Reviewing a minibinder against a Caldivirga Mrr domain protein

The surface covered by this 92-residue minibinder ran from a helix near the target's N-terminus across neighboring strands and loops, mixing leucine and valine side chains with polar groups. The target was a type IV restriction endonuclease Mrr domain-containing protein from an unclassified Caldivirga. Every structure and binding outcome described here was computed, and none was measured.

Target sequence: MNVIDALLKLKVNLCDNERCVQRYLASLLGADVNVIINGYEVDVYGVGLAIEVKVNPRPYDGVGQAIALKRVLGISNVWLIHVFLRGYVNLSKHCGDLNLMLKGLDINYAVVSNDGLCLNGVLLK

Starting binder: MSYKDFLSEDTQKKLRKLAIKALKENLKRGGDFGENQANTIVYLAFYKAAIEIVGDLELAAKLLAKAQKTDLFKEAFDAVKKELKEYVKKNQ

Modelled complex:
């Protein structure tokens, strides 16, 4: 199962916190959680895959860590995943801000909420 | 249902239409277009088509998991992706 499949299946209402989301994603992907590589913590880690997870984040949260996973650890497939467990998010604006910050960095990103999903700038409601 | 029926010529026409529609909507919102966006748009078109054919999200995911291991899927995927790239070039 790839990350897009996992995100399409993810039911955010099953989690109350960031660790729950990390474990849920890792279970869907058959990946490890909270792995330390060269002094960097990787939230979800698989073969050629690293995911940074932020729950109820500001648009810039986790961007620096995602860059480190990509550029310092040299992991080929890096995702920054912003998850909104509760409350309202302007999905279009939030995803647009992420798109601008991650442009040209070869980092995949998603914004997940109960009301919709954004994958690499593509809105799904 | 077999993945060969899913990847028929009629289904591939639908995939191209869905992918182009998604691209247009993304560009209207000021979205960027690159390799990750292209791959995402095409994959979601396949996913949406699979749901329409089998009527269930879980079954569509299983169908796509089997299909994407095949050369037939790769060829169809790359063809749709090529059309997205040509659309962007034409409308620059």

The binder initially made most of its contacts through helix 3, from N36 to Y47. Each variant carried two substitutions in the binder and was compared with the reference, the best design up to that point.

The first variant combined N36F and Q37N in helix 3. N36 had hydrogen-bonded to target N108, and Q37 to the backbone of target N120. In simulations, the variant was predicted to bind less favorably than the starting design, which remained the reference. No reliable pose emerged. Phenylalanine cannot replace the amide's hydrogen bond and asparagine has less reach than glutamine, so either substitution could have been responsible.

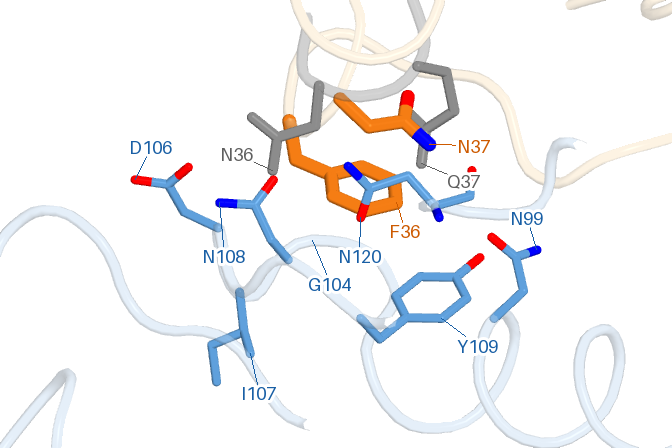
N36F and Q37N are overlaid on the earlier pose near target D106, N108 and N120, with old side chains gray, new ones orange and target residues blue. In every panel, a dashed line is a polar contact in that particular model; the text goes by what most predictions agree on, which may be fewer bonds.

T40H came with Q68S. T40 had rested against target L119 and V122 and hydrogen-bonded to N120, while Q68, in helix 4, had grazed target N2 and D5. The prediction was that these substitutions would compromise binding, and they were dropped. The binder could not be placed with confidence. A histidine ring may have been too large for the space around position 40.

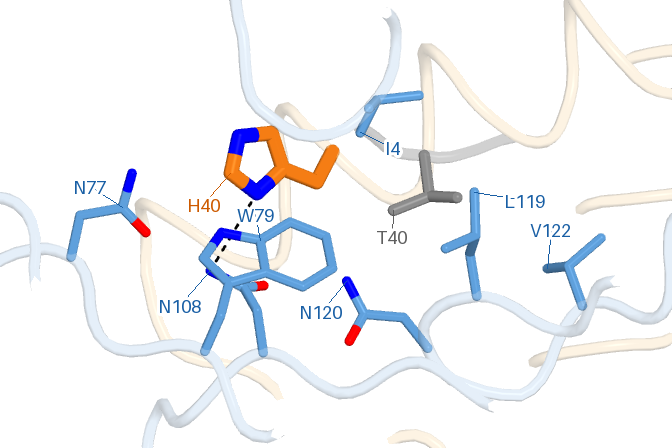
T40H is shown near target W79, N108, L119, N120 and V122.

Q37K and Y43F changed the glutamine bonded to the target's N120 backbone and a tyrosine that lay against target I4 and D5, hydrogen-bonding to the latter. Following these substitutions, the modelled complex showed severely impaired binding, and the reference stood. There was no dependable pose to inspect. Lysine's charge in place of a neutral amide was a possible cause, though the missing tyrosine hydroxyl could not be excluded.

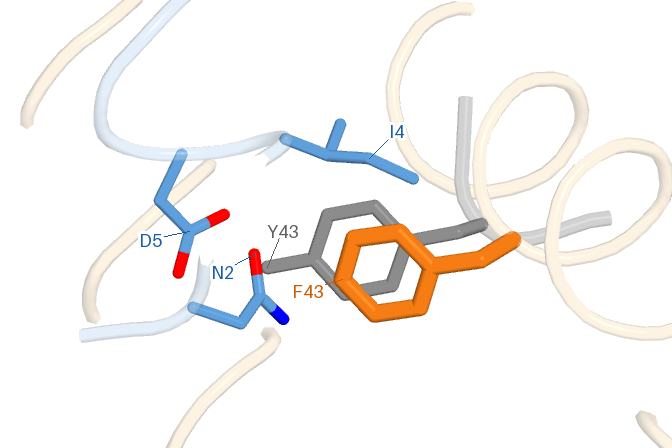
Y43F is overlaid on the earlier pose beside target N2, I4 and D5.

T40S trimmed a methyl group from the threonine near target L119, N120 and V122, while A61K lengthened a helix 4 residue with no consistent target contact. This variant was computed to bind more favorably and became the reference. The pose shifted: S40 lay against target I4 and W79 and hydrogen-bonded to N108 and N120, while K61 reached both the side chain and backbone of target L8. Binder N36 exchanged target N108 for the S76 backbone, and binder N26 met target V122. The smaller serine may have let helix 3 settle differently, but the new lysine contact could equally have contributed.

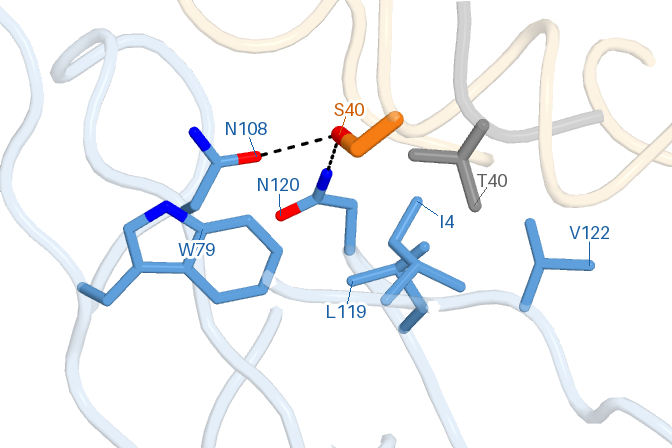
T40S is shown among target I4, W79, N108, L119, N120 and V122.

N26D altered the helix 2 residue touching target V122, and E35D shortened a helix 3 residue whose backbone hydrogen-bonded to target D106. Modelling suggested that the pair would improve binding, and both were carried forward. Each aspartate kept its predecessor's contact. Binder Y43 regained a hydrogen bond to target D5, while binder D32, Y47 and K48 each lost one. These contacts did not explain the gain.

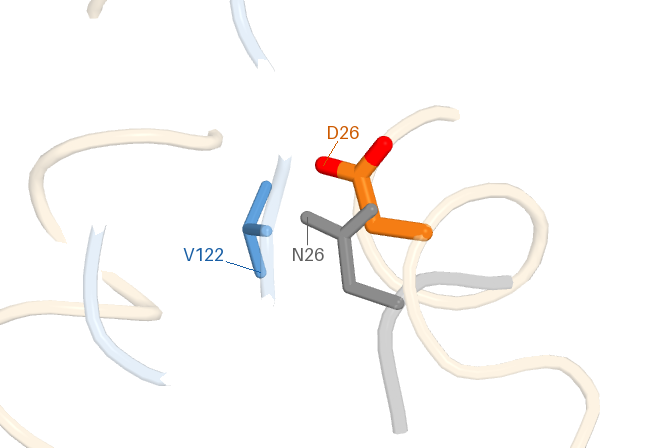
N26D is shown beside target V122.

R29K, in helix 2, was paired with F33E, in the following loop. R29 no longer had a steady partner, and F33 only brushed target N120. With these substitutions, predicted binding was greatly impaired, so the reference was retained. No trustworthy pose was found, and the sparse original contacts offered no explanation.

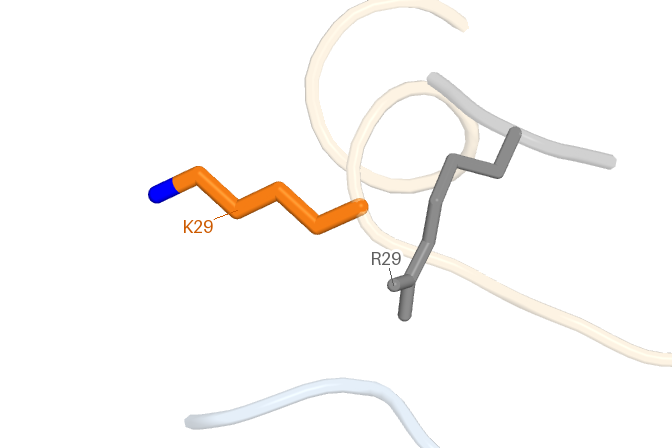
R29K is overlaid on the earlier pose, with no target residue close enough to be drawn.

Another variant joined F33E, at that lightly touching loop position, to L44I in helix 3, where the leucine had contacted target V122 and L124. It was predicted to bind far less favorably and was set aside. E33 had no regular partner, and I44 contacted target L119 and L124. So small a rearrangement did not account for so large a loss.

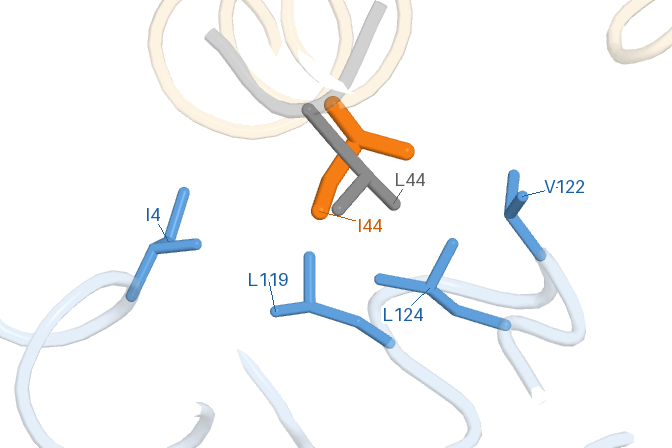
L44I is shown near target I4, L119, V122 and L124.

L44I was also tested with I41M, one helical turn away, where I41 had leaned on target N120. The calculations indicated that binding would be essentially untouched, and the reference did not change. M41 spread across target L119, N120 and V122, while I44 kept only L124. A gain at one position may have offset a loss at the other.

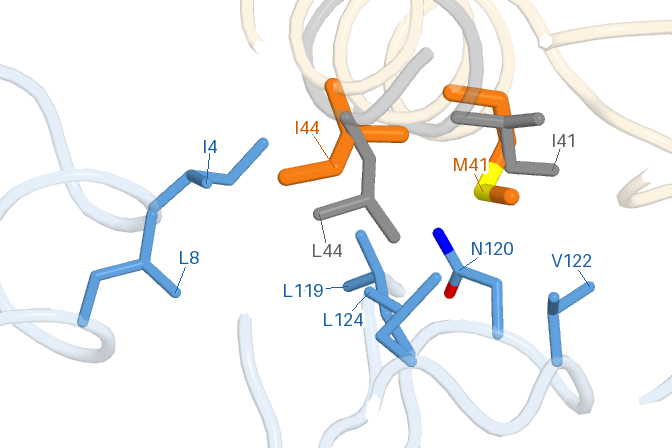
L44I and I41M are shown against target L119, N120, V122 and L124.

D26H and Y47N replaced the aspartate beside target V122 and the helix 3 tyrosine resting on target L8. The resulting complex showed impaired binding in the model, and neither was kept. H26 still met V122, but N47 only skimmed target D5 and L8, and binder L44 lost V122. Replacing a broad ring with a short amide probably left the target's leucine less well covered.

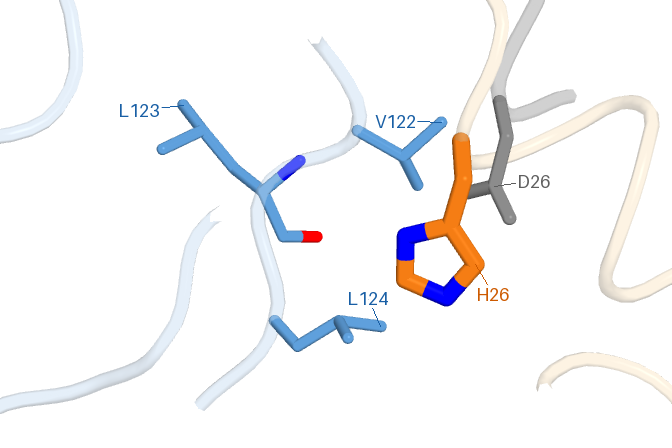
D26H is shown near target V122, L123 and L124.

D35I changed the residue bonded through its backbone to target D106, and A65R enlarged a helix 4 alanine in faint contact with target D5. Computed binding was much less favorable than that of the reference, which stayed in place. I35 preserved the backbone bond, while R65 pressed against target K9. Repulsion between those positive charges was a plausible cause, although placing isoleucine at the polar position 35 may also have cost something.

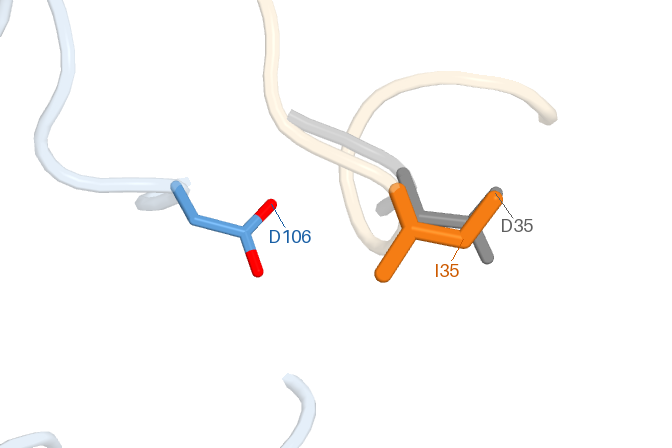
D35I is shown beside target D106.

Q37L was combined with Y47M. In this reference, Q37 lay along target D106, I107, N108 and N120, with side-chain hydrogen bonds to the I107 backbone and to N120, and Y47 covered target L8. The pair was expected to compromise binding severely and was rejected. Its pose was uncertain. Leucine cannot make either of those side-chain bonds, which would likely leave polar target groups covered but unpaired.

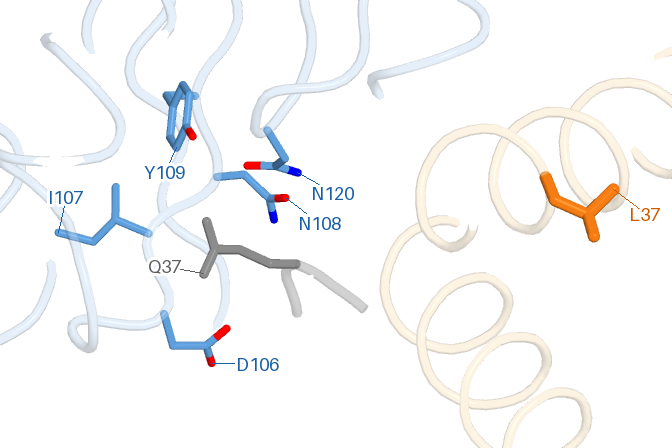
Q37L is overlaid on the earlier pose near target D106, I107, N108 and N120.

L27K changed a helix 2 residue without steady target contact, while Y43G removed the ring that met target I4 and D5 and hydrogen-bonded to D5. Afterward the computed complex showed impaired binding, leaving the reference as it was. K27 found no partner and G43 scarcely reached I4, although binder Y47 picked up the I4 contact and the D5 bond. That compensation was apparently incomplete, and glycine may also have loosened helix 3.

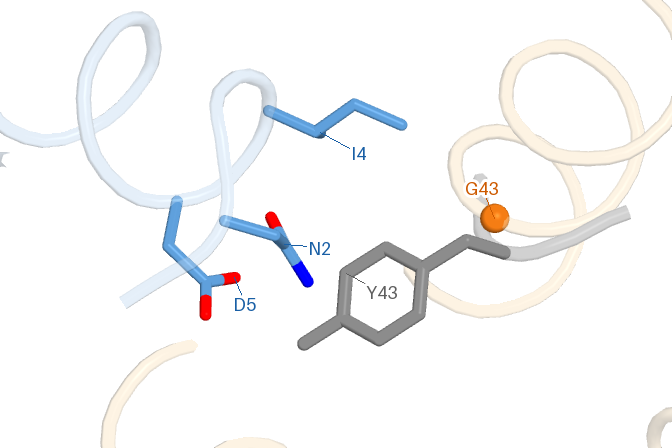
Y43G is shown beside target N2, I4 and D5.

S40W and A65Y introduced two aromatic rings. S40 had sat against target W79 and hydrogen-bonded to N108, and A65 had just reached target D5. This variant was predicted to bind far less favorably than the reference and was discarded. No credible pose was obtained. As with histidine earlier, crowding at position 40 was a reasonable inference, though the tyrosine might have obstructed the interface too.

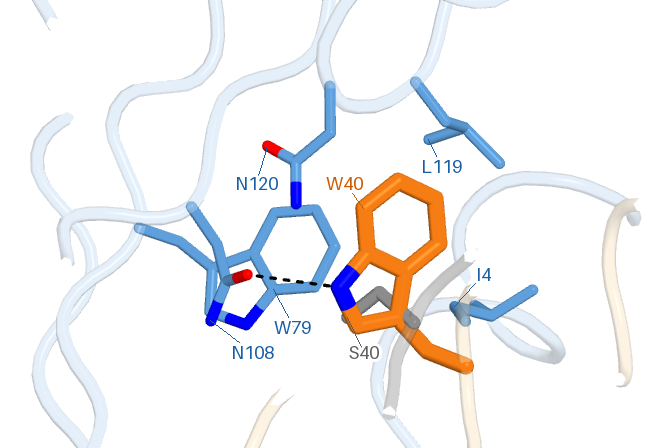
S40W is shown among target I4, W79, N108, L119 and N120.

N36D and Q37T replaced two adjacent amides. N36 had touched target N77 and hydrogen-bonded to D106, N108 and the S76 backbone, while Q37 had bonded to target D106, I107 and N120. The models predicted that binding would be heavily compromised, and the reference held. D36 formed a salt bridge with target K70 but sat close to the negative D106. T37 kept some packing and lost its hydrogen bonds. The salt bridge apparently could not offset the repulsion and the missing bonds.

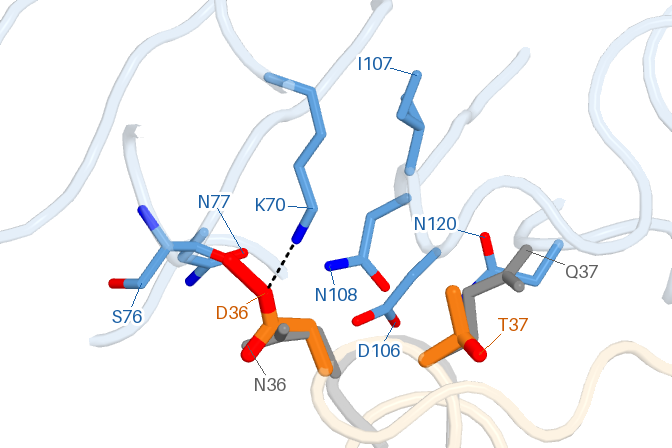
N36D and Q37T are shown near target K70, S76, D106, I107, N108 and N120.

F33E, at the loop position grazing target N120, was next paired with Q68K. Q68 had by then formed hydrogen bonds to target N2 and D5. Following these substitutions, the complex showed improved predicted binding and became the reference. K68 made a salt bridge with D5, while binder Y43 gave up its hydrogen bond there. E33 had no steady contact, but nearby binder G30 gained a bond to target K103, and binder D32 gained bonds to target G104 and Y109. Since F33E had twice appeared in poor variants, the charge pair was the simpler explanation, although the loop may have contributed.

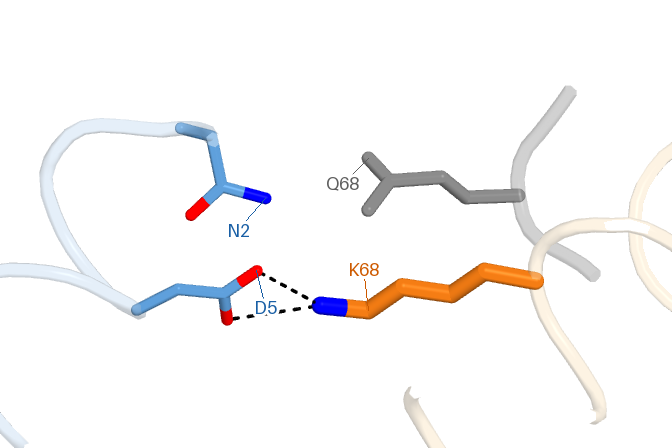
Q68K is shown beside target N2 and D5.

R29K and I41M were then combined on this background, where R29 lacked a steady partner and I41 only grazed target N120. In simulations, the variant was predicted to bind more favorably, and it became the reference. K29 brushed target V122, and M41 again spanned target L119, N120 and V122, although binder L44 lost V122. The flexible methionine probably filled this mostly nonpolar patch better, but its effect was never isolated. R29K and F33E, so unfavorable together earlier, were now both present, suggesting that their effect depended on the surrounding sequence.

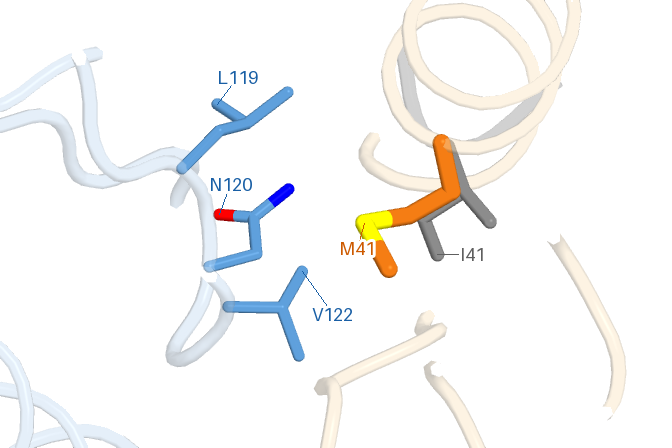
I41M is shown against target L119, N120 and V122.

N36S shortened the asparagine engaging target S76, N77, D106 and N108, and M41F put a ring in place of the methionine spanning target L119, N120 and V122. These substitutions would probably compromise binding, according to the model, and were not adopted. S36 retained the hydrogen bonds and added one to target K70, but lost the packing against N77 and D106. F41 made only slight contact with V122. Both positions fitted less closely, which likely outweighed the extra bond.

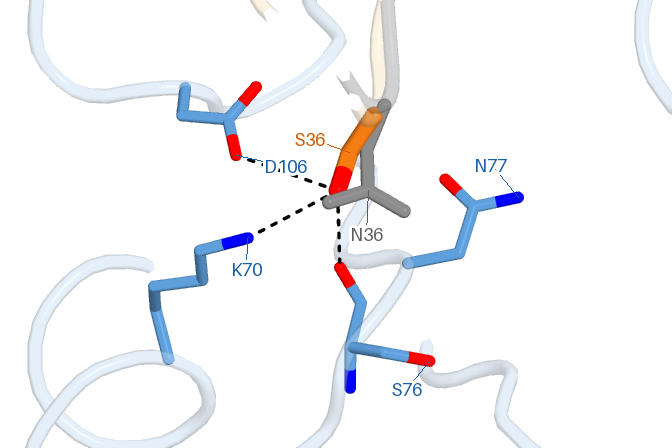
N36S is shown near target K70, S76, N77 and D106.

G34Y replaced a loop glycine in light contact with target D106, and L44F enlarged the leucine lying against target L119 and L124. With this pair, computed binding was drastically impaired, and the reference was kept. The pose could not be established. Tyrosine may have restricted the turn into helix 3, or phenylalanine may have crowded the target's leucines.

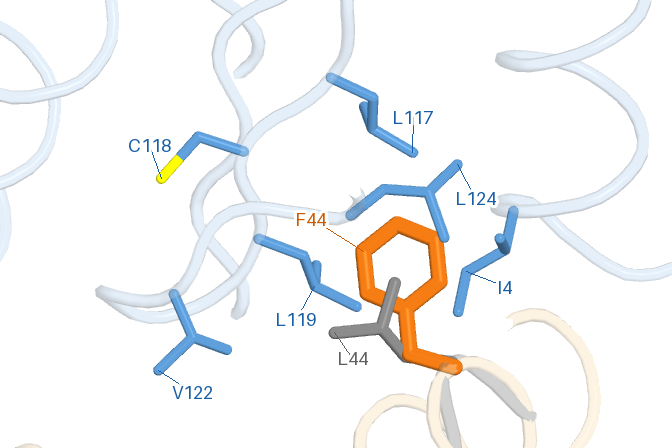
L44F is overlaid on the earlier pose near target I4, L119, V122 and L124.

The best design overall carried N26D, R29K, F33E, E35D, T40S, I41M, A61K and Q68K. It was predicted to bind far better than the starting design, with a confidently modelled interface.

Final binder: MSYKDFLSEDTQKKLRKLAIKALKEDLKKGGDEGDNQANSMVYLAFYKAAIEIVGDLELAKKLLAKAKKTDLFKEAFDAVKKELKEYVKKNQ

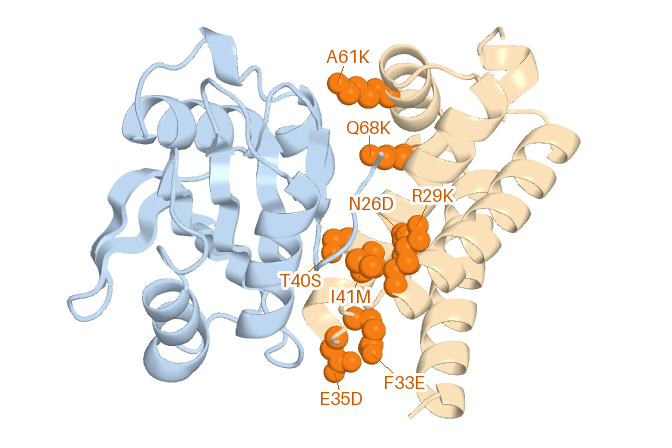
The whole final complex is shown with the target pale blue, the binder pale orange and side chains that differ from the start as orange spheres.

The predictions favored a binder whose helix 3 matched polar groups at one end and nonpolar surface at the other, although paired substitutions left individual credit uncertain. Neutral amides at binder N36 and Q37 served target S76, D106, I107, N108 and N120, and every variant that changed either fared worse. Position 40 suited a small hydroxyl side chain between target W79, N108 and N120. Methionine at 41 and leucine at 44 covered target L119, V122 and L124, while tyrosines at 43 and 47 covered target I4 and L8. Around this core, the models favored lysines at binder 61 and 68, reaching target L8 and D5, and retained binder D32 against target G104, Y109 and N120. They argued against rings at binder positions 34, 40, 41 and 44, against shrinking the tyrosines, and against placing a negative side chain beside target D106 at position 36 or a positive one beside target K9 at position 65.